The target was an L,D-TPase catalytic domain-containing protein from Streptomycetaceae, or possibly one domain of it: MAAWAVLTALALTPAALTGELAGAQAPATTLVFDKNPDDPTDSTLSVRQGGGLRATYRAGSGLGVQDDCARAKGWIPDGNWRIRSSTRTYDGNLIKGYAVHLQDMPCSRGTVTRTEMFIHSETDRDGGEGTSEARRWDGPGDYESNGCVKLDPADIEELFRLLDRIGWPTHLRVVP

The starting design was a 63-residue minibinder: QPPRTFEELIEALKETAEELELESAGREAAEMYREFAREQGEDVTDEEIDDFVFDFYYHFRRF

The site consisted mostly of target loops. Binder residues 21 to 24, leading into helix 2, lay against the target's Gly92 to Ile95 stretch and its Arg71, Thr115, Glu116 and Asn146. Binder helix 1 reached target Lys73, and helix 3 rested on target Leu94. All structures and binding outcomes described here were computed rather than measured.

## Candidate 1: L22V

Predicted binding improved greatly over the starting design after L22V, and this candidate became the incumbent. At the start of binder helix 2, valine touched target Leu94, Ile95 and Asn146 just as leucine had, so a more compact nonpolar side chain may simply have fitted better. Elsewhere, binder Arg62 gained contact with target Gly141 and Glu144, while binder Asp50 approached the like-charged target Asp91.

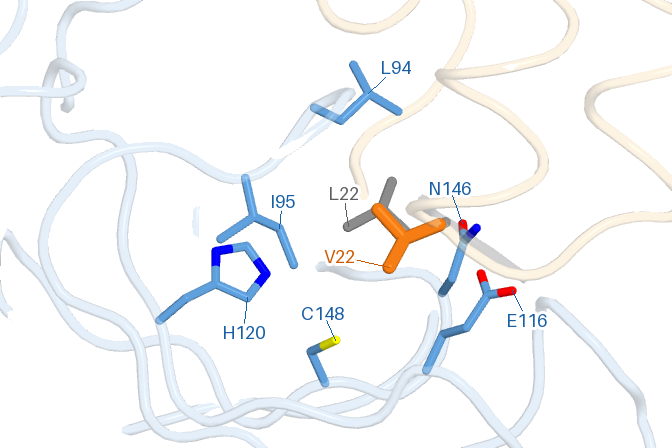
L22V, with the old side chain gray, the new one orange, and target residues including Leu94, Ile95 and Asn146 blue. Here and below, any dashes link polar atoms that lie close in one sampled model; the text counts only contacts that most of the models share.

## Candidate 2: A30K

A30K was predicted to enhance affinity over the incumbent and was carried forward. Ala30, in binder helix 2, had no steady partner, whereas lysine reached target Asn93. That contact apparently outweighed both the nearby positive charge of target Lys96 and the loss of binder Val53's contact with target Leu94.

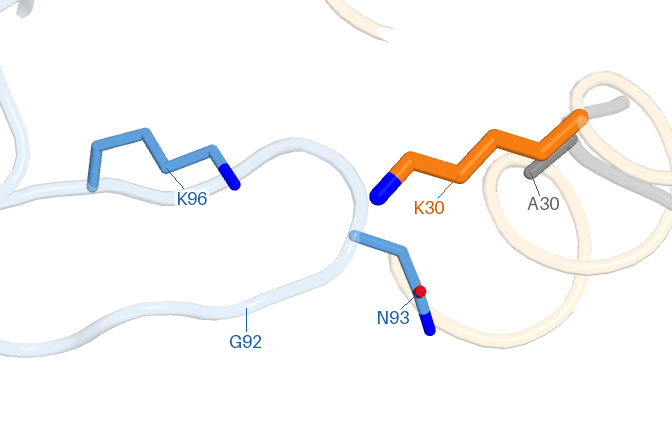
A30K beside target Gly92, Asn93 and Lys96.

## Candidate 3: E23K

Next to the incumbent, the E23K variant was modelled to bind far worse. Glu23, in binder helix 2, had hydrogen-bonded to the backbone of target Asn93, Leu94 and Ile95. With lysine, the binder could not be placed reliably. A carboxylate can accept hydrogen bonds from backbone amides and lysine's amine cannot, which probably explains the loss.

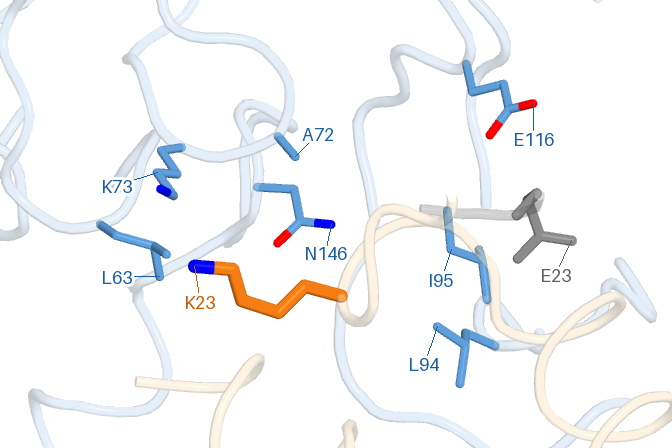
E23K laid onto the earlier design's pose, with target residues including Leu94, Ile95 and Glu116.

## Candidate 4: E21R

The E21R variant was expected to bind far less tightly than the incumbent. Glu21, in the loop before binder helix 2, had rested against target Arg71, Thr115 and Glu116, and the replacement left no dependable binding arrangement. Putting a positive charge beside target Arg71 was a plausible cause.

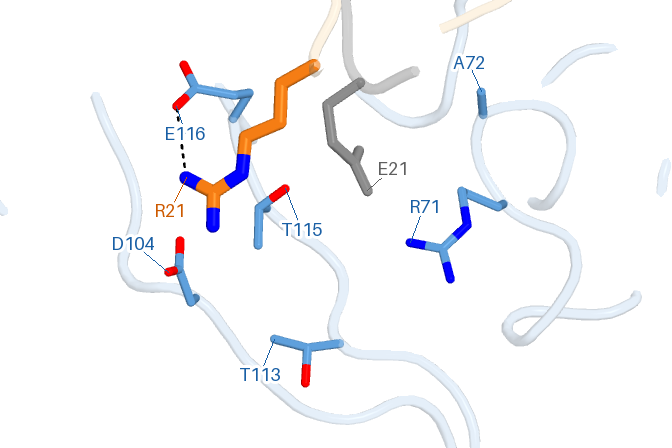
E21R with target residues including Arg71, Thr115 and Glu116.

## Candidate 5: R27K

The modelled interface after R27K was about as stable as before, and the incumbent stayed. Arginine and lysine each only grazed target Asn93 from binder helix 2, so this charge-preserving replacement had little to disturb.

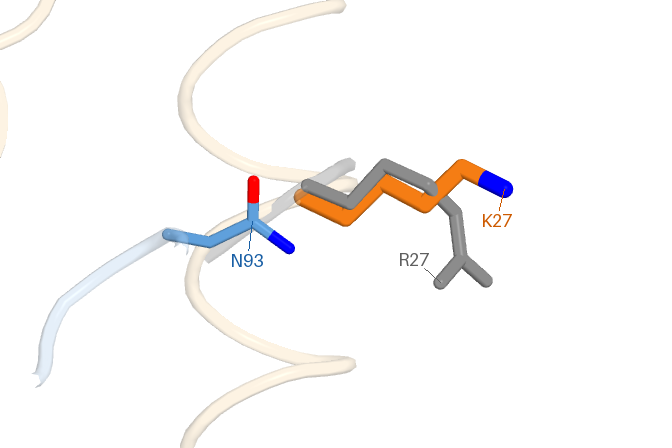
R27K near target Asn93.

## Candidate 6: E18D/F54M

Computed binding improved after E18D/F54M, and both replacements joined the incumbent. In binder helix 1, Asp18 still touched target Lys73 but lacked glutamate's salt bridge to it. In helix 3, Phe54 had leaned on target Ala134 and Arg135, whereas methionine merely brushed target Leu94. Binder Arg61 gained contact with target Leu63, and binder Val22 lost a backbone hydrogen bond to target Glu116. These shifts did not clearly explain the gain, and neither replacement could be credited alone.

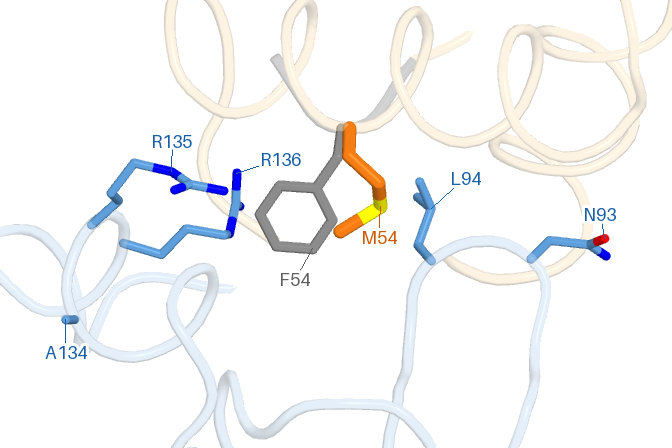
F54M with target residues including Leu94, Ala134 and Arg135.

## Candidate 7: V22P

V22P was predicted to roughly preserve the incumbent's affinity and was not adopted. Proline kept valine's contacts with target Ile95 and Asn146 but exchanged Leu94 for Glu116. Binder Leu20 gained a backbone hydrogen bond to target Asn146, while binder Arg62 neared the like-charged target Arg136. Proline is compact and often tolerated at the start of a helix, which may be why it served equally well.

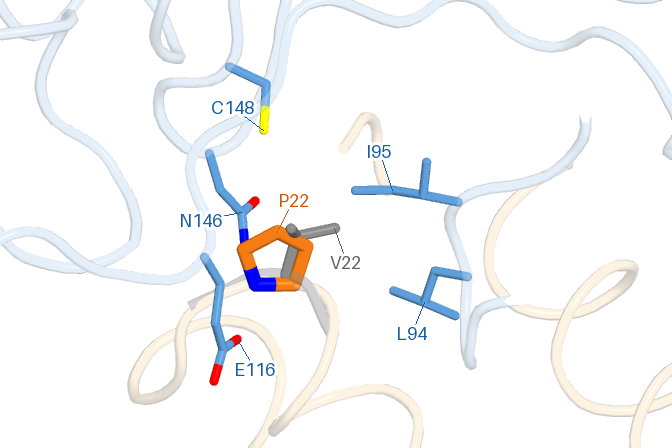
V22P among target Leu94, Ile95, Glu116, Asn146 and Cys148.

## Candidate 8: K30F

Next to the incumbent, the K30F variant bound far worse in the prediction. Binder Lys30 had lain against target Asn93, and with phenylalanine no trustworthy placement emerged. A rigid aromatic ring may have been a poor match for this polar edge of the site.

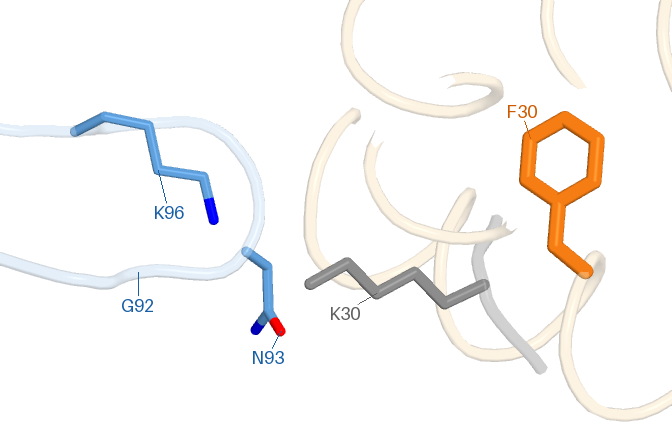
K30F laid onto the earlier design's pose, beside target Gly92, Asn93 and Lys96.

## Candidate 9: E19A

The E19A variant was expected to bind about as tightly as the incumbent, which was retained. From binder helix 1, either side chain only skimmed target Arg71 and Ala72, suggesting that the charge contributed little. Binder Val22 regained its backbone hydrogen bond to target Glu116, while binder Arg61 lost contact with target Leu63.

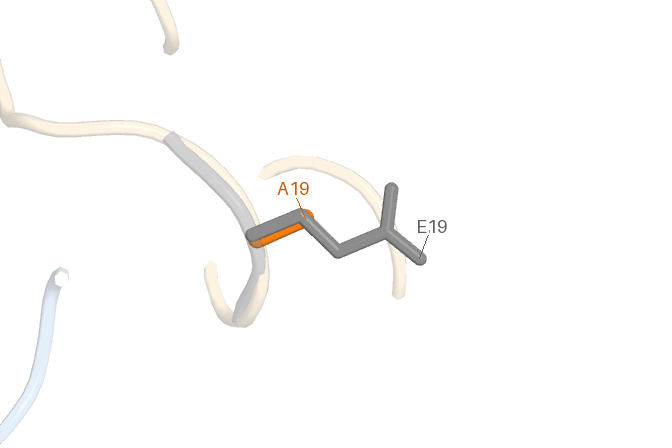
E19A, with no target residue close enough to be drawn.

## Candidate 10: E23G

The interface after E23G was predicted to be far less stable than the incumbent's. Besides bonding to the target backbone, binder Glu23 had nestled against target Gly92, Asn93 and Ile95. With glycine, the binder's position became uncertain. Removal was thus damaging even without a charge reversal, pointing to a need for the glutamate itself, although glycine may also have loosened the helix.

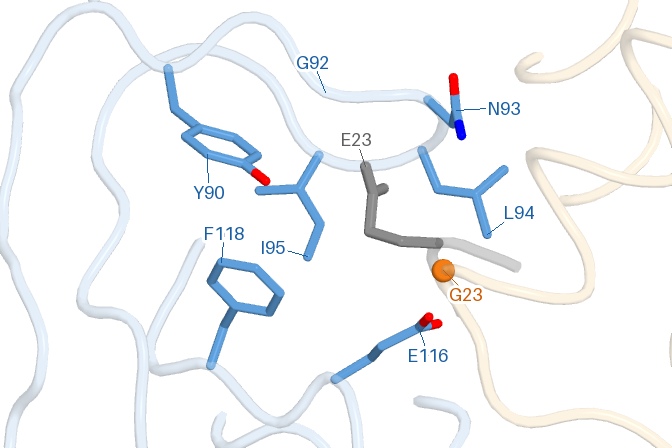
E23G with target residues including Gly92, Asn93, Leu94 and Ile95.

## Candidate 11: Y57L

Predicted binding after Y57L fell far below the incumbent's. Leucine, in binder helix 3, touched target Leu94 as tyrosine had. However, binder Asp18 lost target Lys73 and binder Phe63 lost target His120, although the backbone bond from binder Val22 to target Glu116 returned. The larger aromatic side chain may have supported the wider interface, since the local contact did not explain the drop.

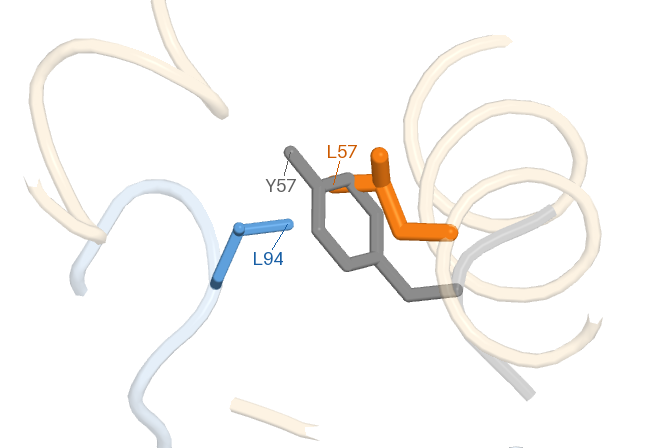
Y57L against target Leu94.

## Candidate 12: F63L

F63L, compared with the incumbent, was predicted to reduce affinity. The binder's terminal phenylalanine had rested on target Leu94 and His120, but leucine found no lasting contact, and binder Arg62 parted from target Glu144. The ring's reach and flat face probably helped hold the tail in place.

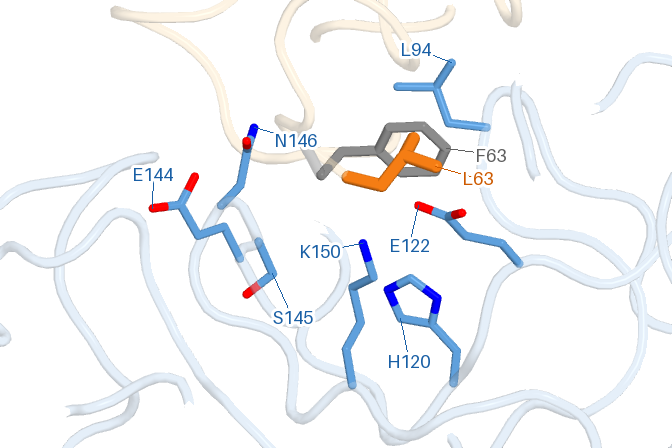
F63L with target residues including Leu94, His120 and Glu144.

## Candidate 13: K30R

Next to the incumbent, the K30R variant was computed to bind worse. Arginine kept lysine's contact with target Asn93 and no longer placed its charge close to target Lys96, so the contacts did not account for the decline. Positive charge alone was evidently insufficient, and lysine's slimmer tip may have fitted better.

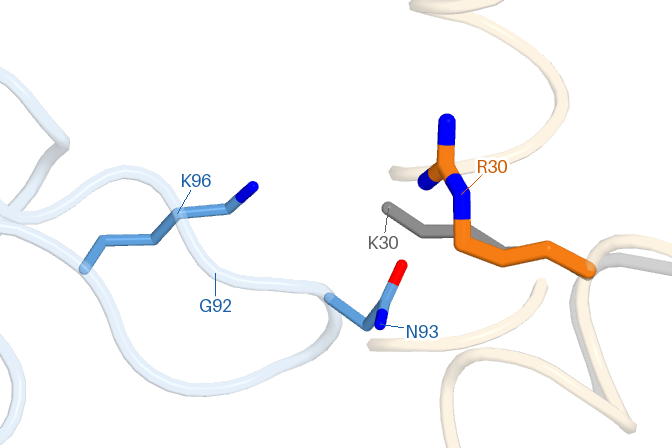
K30R beside target Gly92, Asn93 and Lys96.

## Candidate 14: E19M

The E19M variant was expected to bind about as tightly as the incumbent and was not kept. Like glutamate, methionine made only glancing contact with target Arg71 and Ala72, and binder Arg61 again left target Leu63. Position 19 seemed too peripheral for a long nonpolar side chain to help.

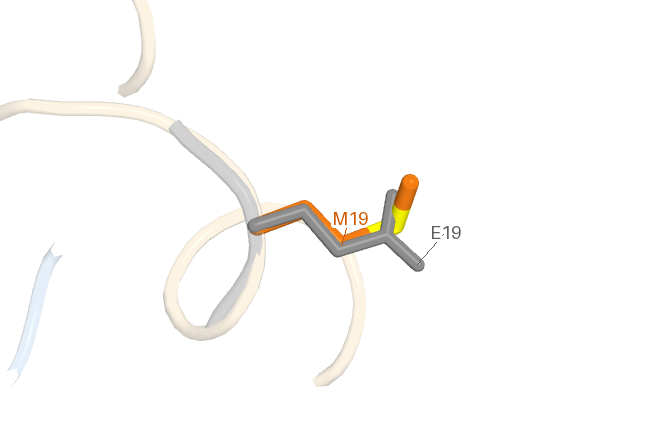
E19M, with no target residue near enough to appear.

## Candidate 15: E23D/K30L

The modelled interface after E23D/K30L was far less stable than the incumbent's. Binder Asp23 still hydrogen-bonded to target Asn93 but lacked glutamate's bonds to the backbone of target Leu94 and Ile95. Binder Leu30 touched target Asn93 as lysine had. Aspartate, one carbon shorter, may have been unable to span the loop, but the effects of the two replacements could not be separated.

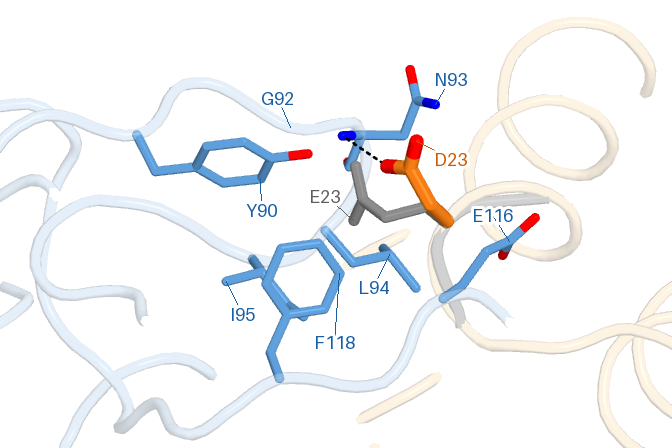
E23D with target residues including Asn93, Leu94, Ile95 and Glu116.

## Candidate 16: A17R/E21D

Computed binding after A17R/E21D dropped sharply from the incumbent's. In binder helix 1, Ala17 had brushed target Ala72 and Asn146, and arginine brushed only the latter. Binder Asp21 hydrogen-bonded to target Thr115 and touched Glu116, but lost glutamate's salt bridge to target Arg114, contact with Arg71 and bond to the Ala72 backbone.

Binder Asp18, Val22 and Arg61 also lost contacts, while Leu20, Met54 and Tyr58 gained some. The shorter acid was a plausible cause, though neither replacement was tested alone.

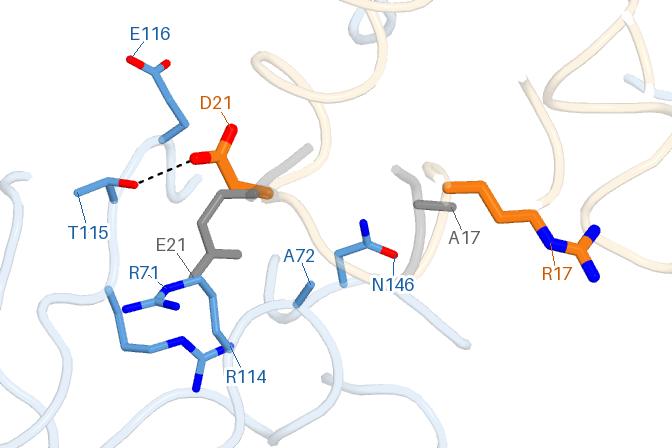
A17R/E21D with target residues including Arg71, Arg114, Thr115 and Asn146.

## Candidate 17: E21R

E21R, now made on the incumbent carrying E18D/F54M, was predicted to reduce affinity, though less severely than before. Arginine hydrogen-bonded to target Thr115 and touched Glu116, and binder Val22 recovered its backbone bond to target Glu116. As with aspartate, the links to target Arg71, Ala72 and Arg114 vanished, suggesting that they required both glutamate's charge and its length.

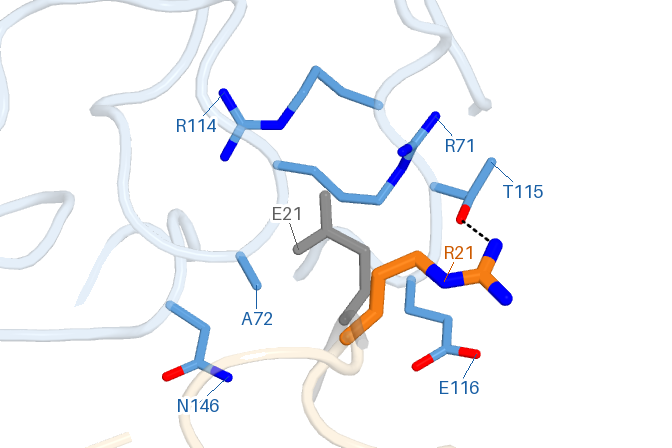
E21R with target residues including Arg71, Ala72, Arg114 and Thr115.

## The resulting design

The best design overall was candidate 6, which carried E18D/L22V/A30K/F54M and was predicted to bind far better than the start, with a confidently modelled interface.

Its sequence was: QPPRTFEELIEALKETADELEVESAGREAKEMYREFAREQGEDVTDEEIDDFVMDFYYHFRRF

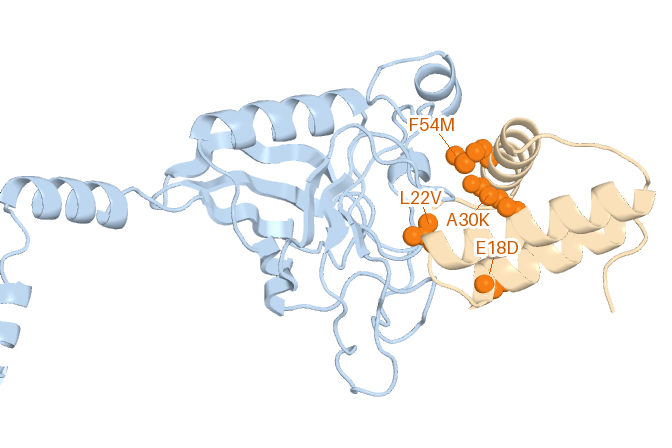
The whole final complex, with the target pale blue, the binder pale orange, and side chains that differ from the start as orange spheres.

## What this target wanted from a binder

The predictions favored an interface centred on binder positions 21 to 23. Glutamate at 21 reached target Arg71 and Arg114, a compact valine or proline at 22 fitted against target Ile95 and Asn146, and glutamate at 23 engaged the target backbone from Asn93 to Ile95. They also favored lysine at 30 beside target Asn93, and aromatic rings at 57 and 63 around target Leu94, with Phe63 extending to target His120.

Binder Asp18 and Met54 were tested only as a pair. Binder Ser24, Arg61 and Arg62 supplied polar contacts but were never varied, while positions 19 and 27 tolerated the replacements tried.

The predictions argued against reversing the charge at 21 or 23, removing the side chain at 23, placing phenylalanine or arginine at 30, and substituting leucine at 57 or 63. Shortening Glu21 or Glu23 to aspartate also looked unfavorable, although that evidence came only from paired replacements.